# Design review: a nanobody against a KTSC domain-containing protein

Target, a KTSC domain-containing protein: MDRIRIKSNDLKSVGYDESMQTLEIEFHHGGVYQYFGVPKKIYDGLMKSVLSHGQYHTRYIKNRYRHEKSL

Starting nanobody, numbered sequentially along its chain: QVQLVETGGGLVQAGGSLRLSCAASGNISSMFEVGWYRQAPGKQRELVAAIIYLGRLLYADSVQGRFTISRDNAKNAVYLQMNSLTPEDTAVYFCNALYIPDDGDKKAENYWGQGTQVTVSS

Here is the predicted structure of the unmutated complex.
């Protein structure tokens, strides 16, 4: 999945596939995770929110959607 | 532009209850999140409770089981029922609404009320 590099202490890059509703996050500490069943509005919020990307992930994504480590 | 006005704060003894209300000038049903934050003297503002996208509820661990957030879209209002209050709940409580536009070029908009004081005496 194509990812966009972002300016964040915790997150390195983020990608989203709307047709599959799959969010992919690469972390600076290593590891790439896929989150499933993620509405586009959640991805839009990650990219647009006034919260830091790490705070947004913790609040709206982590433990909210089924996920797998891809790498 | 959305304006938020909190009411229902006051002085209450420990173990007591209060119900906070937040009246909104705009349509809260379109918000990504509506909720309550609080700020005690000398502390950072913290999330208390929220209703987020698709109706999911969030609570701070310190209030779970004691506080209940609700919303009335017809009245354009958000409520916080606070039970079993302790002095640690003393703070200014702020209503908050977060709008995330569908337009990819527009930024999120964060609306805050002026706050209402809640004081819990021992």
């Amino acid at each position: 999945m194509d990812r966009i590099r972002i300016k964040s202490n915790d997150l390195k890059s983020v990608g989203y596939d709307e047709s599959m509703q799959t969010l992919e996050i690469e972390f600076h500490h290593g590891g790439v995770y896929q989150y499933f069943g993620v509405p586009k509005k959640i991805y839009d919020g990650l990219m647009k929110s006034v919260l830091s990307h790490g705070q947004y992930h913790t609040r709206y994504i982590k433990n909210r959607y089924r996920h797998e480590k891809s790498l | 532009q959305v304006q938020l006005v909190e009411t229902g704060g006051g002085l209450v003894q420990a173990g007591g209850s209060l119900r906070l209300s937040c009246a909104a000038s705009g349509n809260i049903s379109s918000m990504f999140e509506v909720g309550w934050y609080r700020q005690a003297p000398g502390k950072q503002r913290e999330l208390v409770a929220a209703i987020i996208y698709l109706g999911r509820l969030l609570y701070a661990d310190s209030v779970q089981g004691r506080f209940t957030i609700s919303r009335d879209n017809a009245k354009n209002a958000v409520y916080l029922q606070m039970n079993s209050l302790t002095p640690e709940d003393t703070a200014v409580y702020f209503c908050n609404a977060l709008y995330i536009p569908d337009d990819g070029d527009k930024k999120a908009e964060n609306y805050w009320g002026q706050g209402t004081q809640v004081t819990v005496s021992s």

All structures and binding outcomes here are computed, and none is measured.

## CDR1 and the neighbouring loops

The first design pairs F32Y with L54I. Binder Phe32 lies against target Lys41, Ile42 and Tyr60, while binder Leu54 grazes target Pro39. The pair is predicted to leave the nanobody a weaker binder than the start, which stays the running best. No reliable pose emerges. The added hydroxyl may suit this largely nonpolar patch poorly, though either replacement could be responsible.

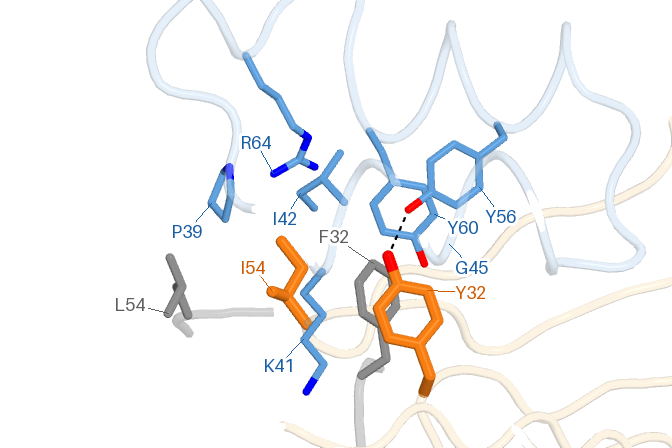
F32Y and L54I near target Pro39, Lys41, Ile42 and Tyr60, with old side chains gray, new ones orange and target residues blue. These views use one predicted model apiece and draw its polar contacts as dashes; some don't hold up in repeat predictions, and the text doesn't count them.

Next come I52L, I100S and K106Y. Binder Ile52 rests on target Tyr60, and Lys106 brushes target Lys48. Binder Ile100 covers target Lys41, Asp44 and Gly45, with a backbone hydrogen bond to Lys41. With these replacements, the modelled hold loosens and the pose is uncertain. Serine's smaller nonpolar surface is one possible cause.

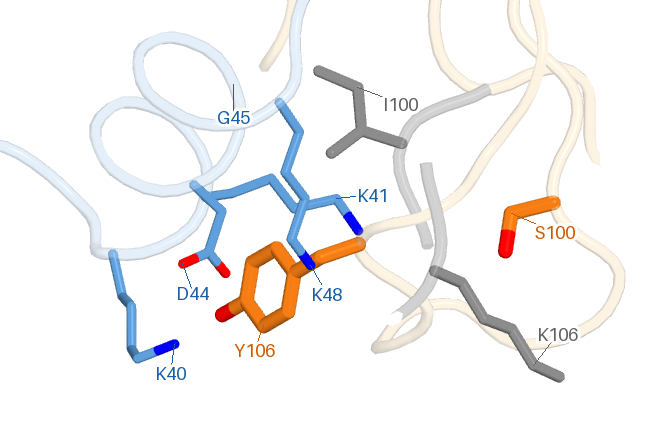
K106Y and I100S, overlaid on the earlier pose, near target Lys41, Asp44, Gly45 and Lys48.

F32I alone removes the binder's ring from target Lys41, Ile42 and Tyr60. The model suggests lower affinity and cannot place the binder reliably. Isoleucine is also hydrophobic, so the site probably needs phenylalanine's size and flat shape.

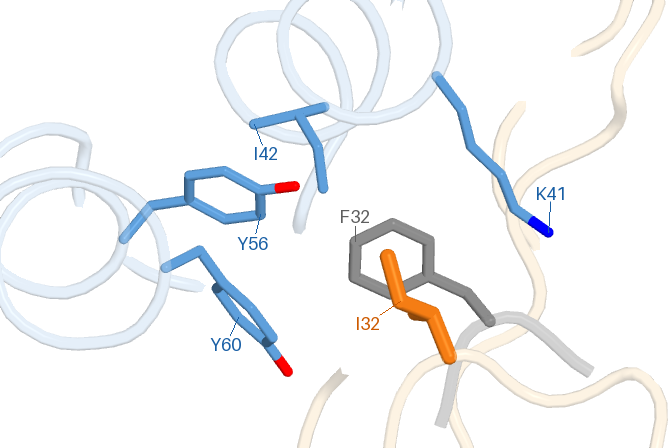
F32I beside target Lys41, Ile42, Tyr56 and Tyr60.

L54I, L58F and I100W alter the binder's light touch on target Pro39, its packing on Arg59 and its contact with the Lys41–Gly45 stretch, respectively. They leave a weaker predicted binder with no settled pose. The larger rings may crowd the interface, but their effects cannot be separated.

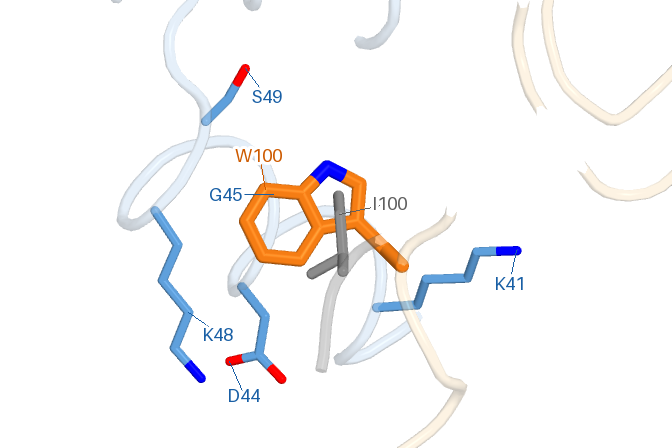
I100W near target Lys41, Asp44, Gly45 and Lys48.

## Around target Arg59 and Tyr60

L58V shortens the binder leucine that leans on target Arg59. With valine there, the hold is expected to loosen. The pose is unresolved, but valine plausibly lacks the reach to meet the arginine.

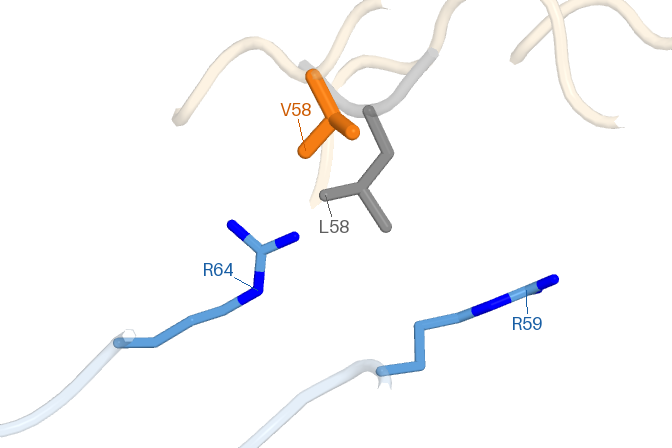
L58V near target Arg59 and Arg64.

I52F puts a ring in place of the binder isoleucine on target Tyr60. The model suggests that affinity falls, and it offers no dependable complex. Aromatic rings can pack well together, but this space may be shaped for isoleucine.

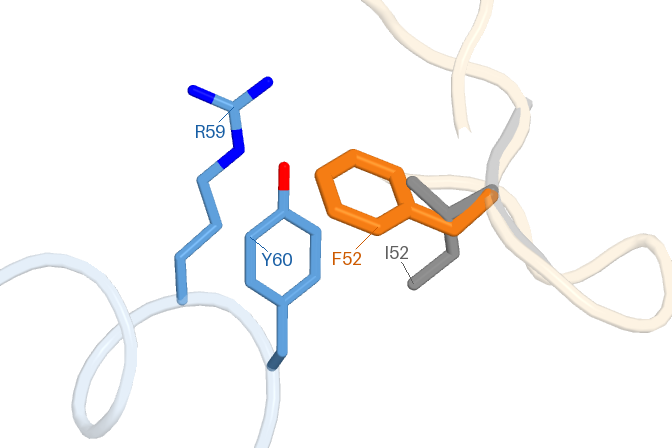
I52F, overlaid on the earlier pose, beside target Arg59 and Tyr60.

## Along the target's Lys41 helix

F32E brings an acid to the binder position touching target Lys41, Ile42 and Tyr60. It leaves the nanobody a weaker binder in the prediction, without a trustworthy pose. Any attraction to Lys41 probably cannot repay losing the ring and burying a charge.

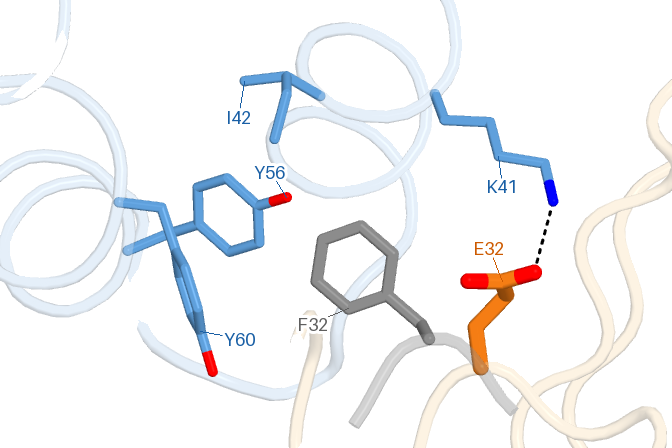
F32E beside target Lys41, Ile42, Tyr56 and Tyr60.

Y53E accompanies I100W. Binder Tyr53 spreads over target Pro39, Lys41 and Ile42, and Ile100 meets Lys41, Asp44 and Gly45. Given both replacements, the computed grip loosens and placement is uncertain. Lost aromatic packing or excess tryptophan bulk could each explain it.

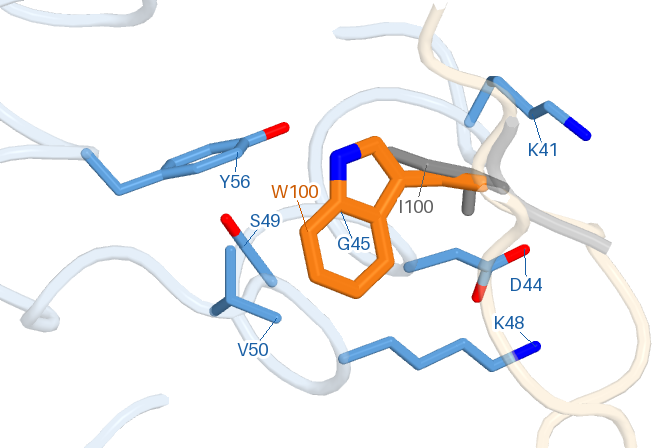
I100W, overlaid on the earlier pose, near target Lys41, Asp44, Gly45 and Lys48.

Y53W, D103Y and G104R enlarge three binder residues. Tyr53 covers target Pro39, Lys41 and Ile42, the Asp103 backbone hydrogen-bonds to target Lys48, and Gly104 skims that lysine. The model suggests reduced affinity and settles on no pose. Trading an acid away and adding arginine may be unfavorable near target lysines, although the larger ring is also suspect.

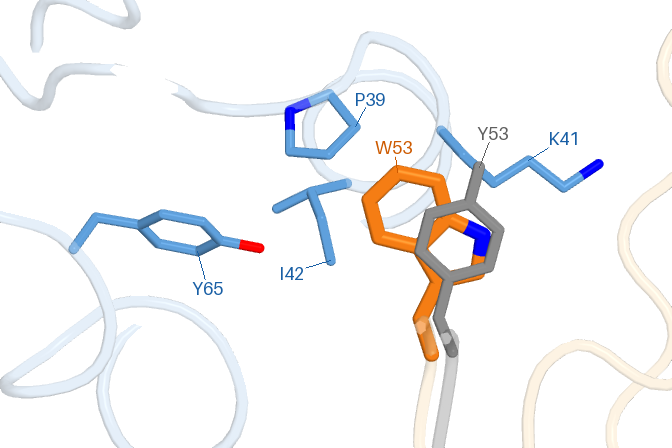
Y53W, overlaid on the earlier pose, beside target Pro39, Lys41 and Ile42.

## CDR2 and the target's Arg59–Arg64 stretch

A50S adds a hydroxyl to binder Ala50, which has no lasting target contact. It leaves a weaker predicted binder whose position is uncertain. The contacts do not explain this result.

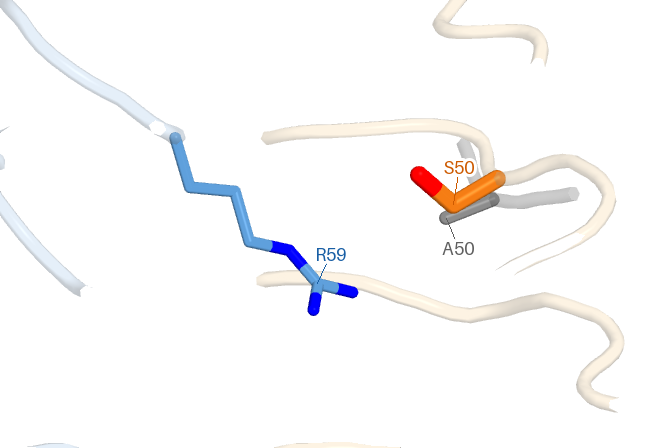
A50S near target Arg59.

The next design combines G55D and L58Q. Binder Gly55 makes no consistent contact, and Leu58 lies against target Arg59. With both present, the predicted hold tightens, and this becomes the running best. Asp55 also makes no consistent contact, and Gln58 only grazes Arg59, so contacts explain little. Added negative charge may complement this basic surface, and glutamine offers reach and polarity, but neither can be credited alone.

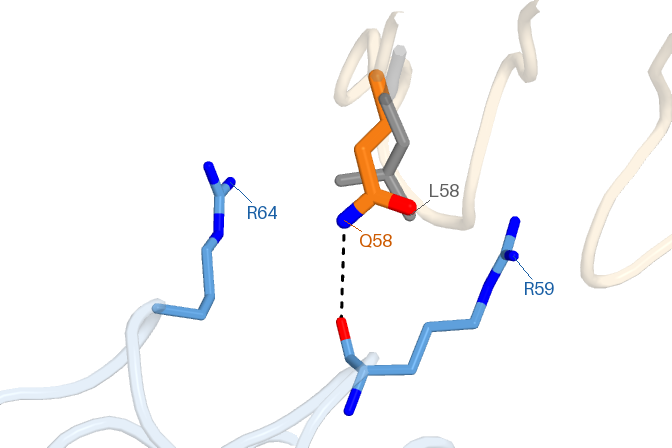
L58Q near target Arg59 and Arg64.

R56W replaces a binder arginine that presses against target Arg64, positive charge beside positive charge. The model suggests higher affinity, and the replacement joins the running best. Trp56 lies against both target Tyr60 and Arg64, and the backbone of binder Tyr53 gains a hydrogen bond to Arg64. The likely benefit is relief of repulsion together with a broad ring for those target side chains to rest on.

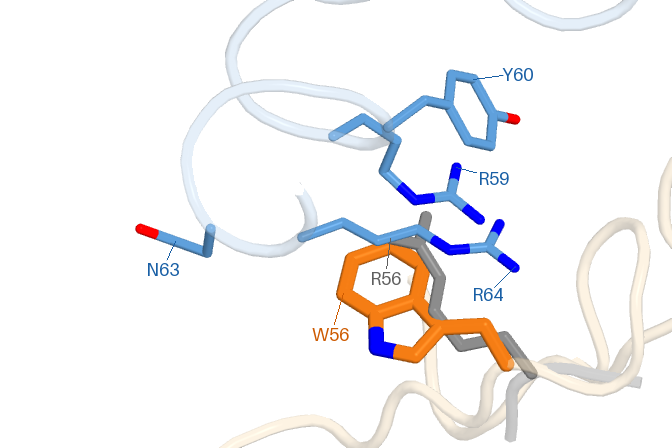
R56W among target Arg59, Tyr60, Asn63 and Arg64.

## The aromatic contacts

F32W, Y53F and G104V follow. In the running best, binder Phe32 touches target Lys41, Ile42, Tyr56 and Tyr60. Binder Tyr53 retains its packing on target Pro39, Lys41 and Ile42 and its bond to Arg64, while Gly104 brushes Lys48. The trio leaves a much weaker predicted binder with no reliable pose. Tryptophan may overfill the Phe32 site, though the lost hydroxyl or the added valine could also matter.

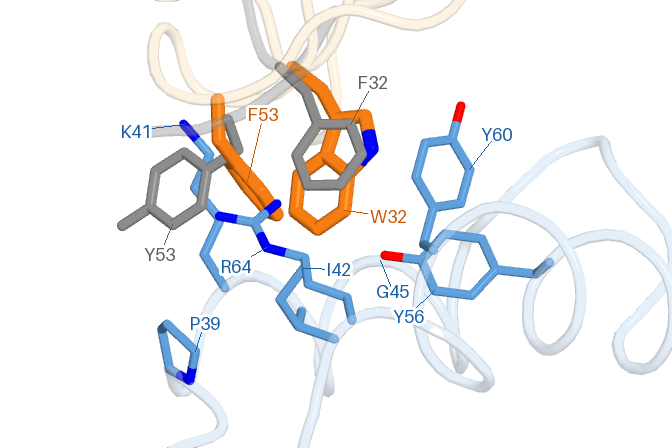
F32W and Y53F near target Pro39, Lys41, Ile42, Tyr56 and Tyr60.

F32Y, I52F and W56E change three binder residues that all touch target Tyr60, with Trp56 also meeting Arg64. With these in place, the modelled hold loosens sharply and the pose is unresolved. Glutamate could pair with Arg64, but disturbing so much packing around Tyr60 probably outweighs that.

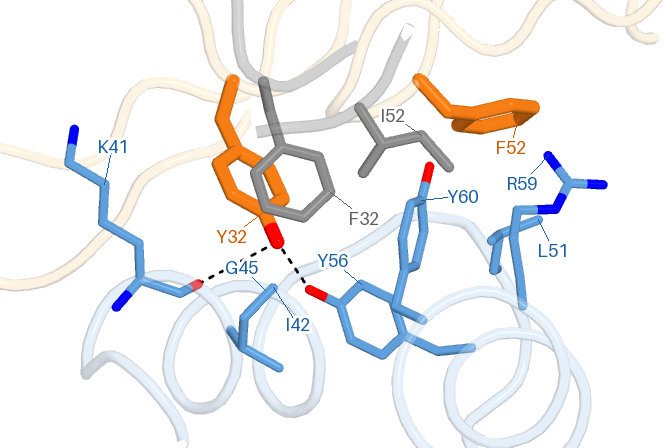
F32Y and I52F near target Lys41, Ile42, Arg59 and Tyr60.

W56V, Q58Y and I100Q come together. Binder Trp56 covers target Tyr60 and Arg64, and Gln58 by now hydrogen-bonds to target Arg59, including its backbone. Binder Ile100 sits on target Lys41 and Gly45, keeping its backbone bond. The model suggests far lower affinity and yields no dependable complex. Each replacement plausibly sacrifices packing or hydrogen bonding, and their shares are unknown.

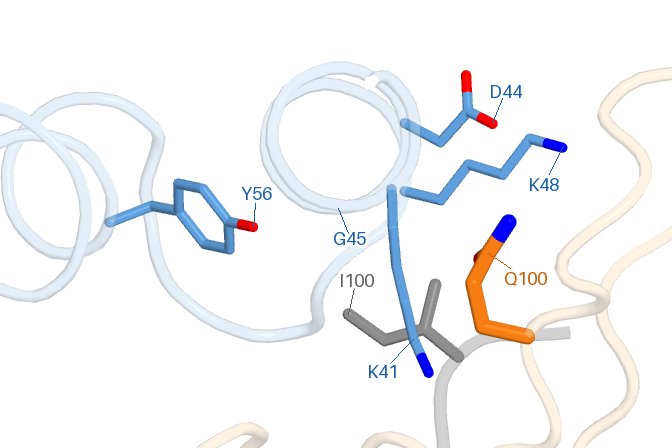
I100Q near target Lys41, Asp44, Gly45 and Lys48.

## CDR3 and target Lys41 to Val50

D102F replaces the binder aspartate that forms a salt bridge with target Lys41. It leaves the nanobody a much weaker binder in the model, with no settled placement. Phenylalanine cannot pair with that charge, so the bridge is probably an important anchor.

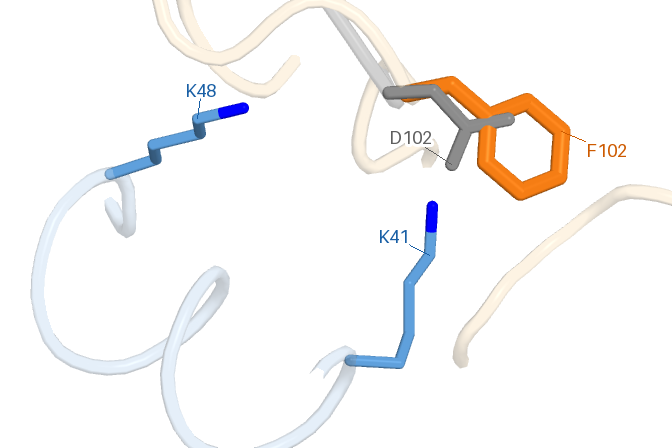
D102F, overlaid on the earlier pose, near target Lys41 and Lys48.

Y99D, G104S and A108Y form the next design. Binder Tyr99 has no persistent contact, Gly104 skims target Lys48, and Ala108 shares a hydrogen bond with Lys48, backbone to backbone. Provided all three are present, the predicted hold tightens greatly, making this the running best. Asp99 still lacks steady contact and Ser104 only brushes Lys48. Tyr108 trades the backbone bond for packing on target Val50, which binder Leu98 and Ile100 now also reach, and the binder Lys106 backbone bonds to Lys48. This hydrophobic cluster is a plausible source of the gain, although no replacement is tested separately.

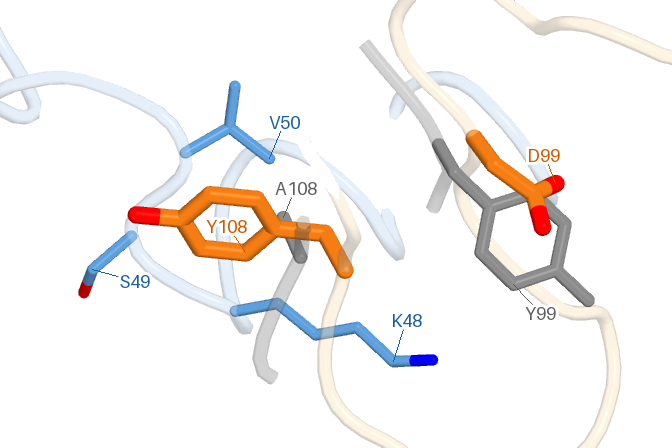
A108Y and Y99D near target Lys48, Ser49 and Val50.

P101A replaces the binder proline whose backbone hydrogen-bonds to target Lys48. The model suggests that affinity drops steeply. Ala101 keeps no steady contact, and the pose shifts. Binder Phe32 leaves target Ile42 and Tyr60 for Gly45 and Tyr56, while binder Glu33 loses its salt bridge to target Arg59 and bonds to Ser49. Proline's rigidity probably holds CDR3 in a shape that positions the whole binder.

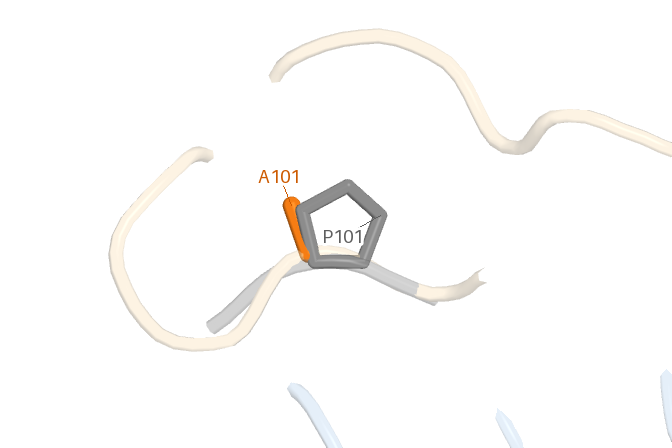
P101A, with the earlier binder overlaid on the new pose and no target residue close enough to draw.

## What the predictions favor

The best design carries G55D, R56W, L58Q, Y99D, G104S and A108Y. It has a confidently modelled interface and is predicted to bind far better than the start.

Its sequence: QVQLVETGGGLVQAGGSLRLSCAASGNISSMFEVGWYRQAPGKQRELVAAIIYLDWLQYADSVQGRFTISRDNAKNAVYLQMNSLTPEDTAVYFCNALDIPDDSDKKYENYWGQGTQVTVSS

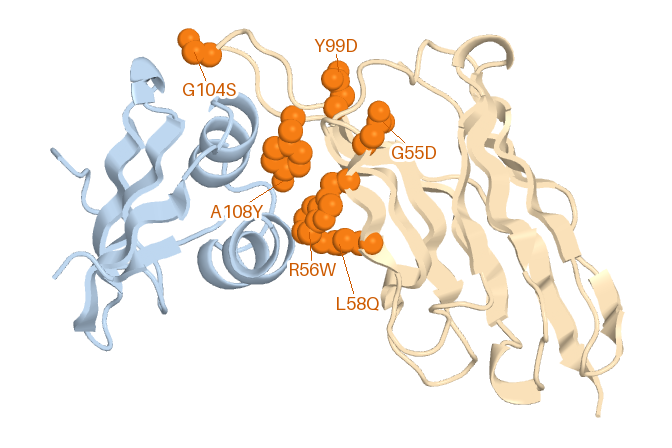
The final complex, with the target pale blue, the binder pale orange and side chains that differ from the start as orange spheres.

The predictions favor closely fitted packing around target Ile42 and Tyr60, supplied by binder Phe32, Ile52 and Tyr53, with Trp56 spanning target Tyr60 and Arg64. Target Val50 offers another nonpolar patch, met by binder Leu98, Ile100 and Tyr108.

The target's basic residues are best met by acids and hydrogen-bond acceptors. Binder Asp102 pairs with target Lys41, while binder Glu33, Tyr37 and Gln58 engage target Arg59. Target Lys48 bonds to the CDR3 backbone, whose shape appears to depend on Pro101.

On these predictions, avoid positive charge facing target Arg64, a short branched residue at binder position 58, extra bulk at 52 and a hydroxyl at 50. Keep binder Phe32, Pro101 and Asp102. The case for keeping Tyr53 and Ile100 is less certain, because they change only alongside other residues.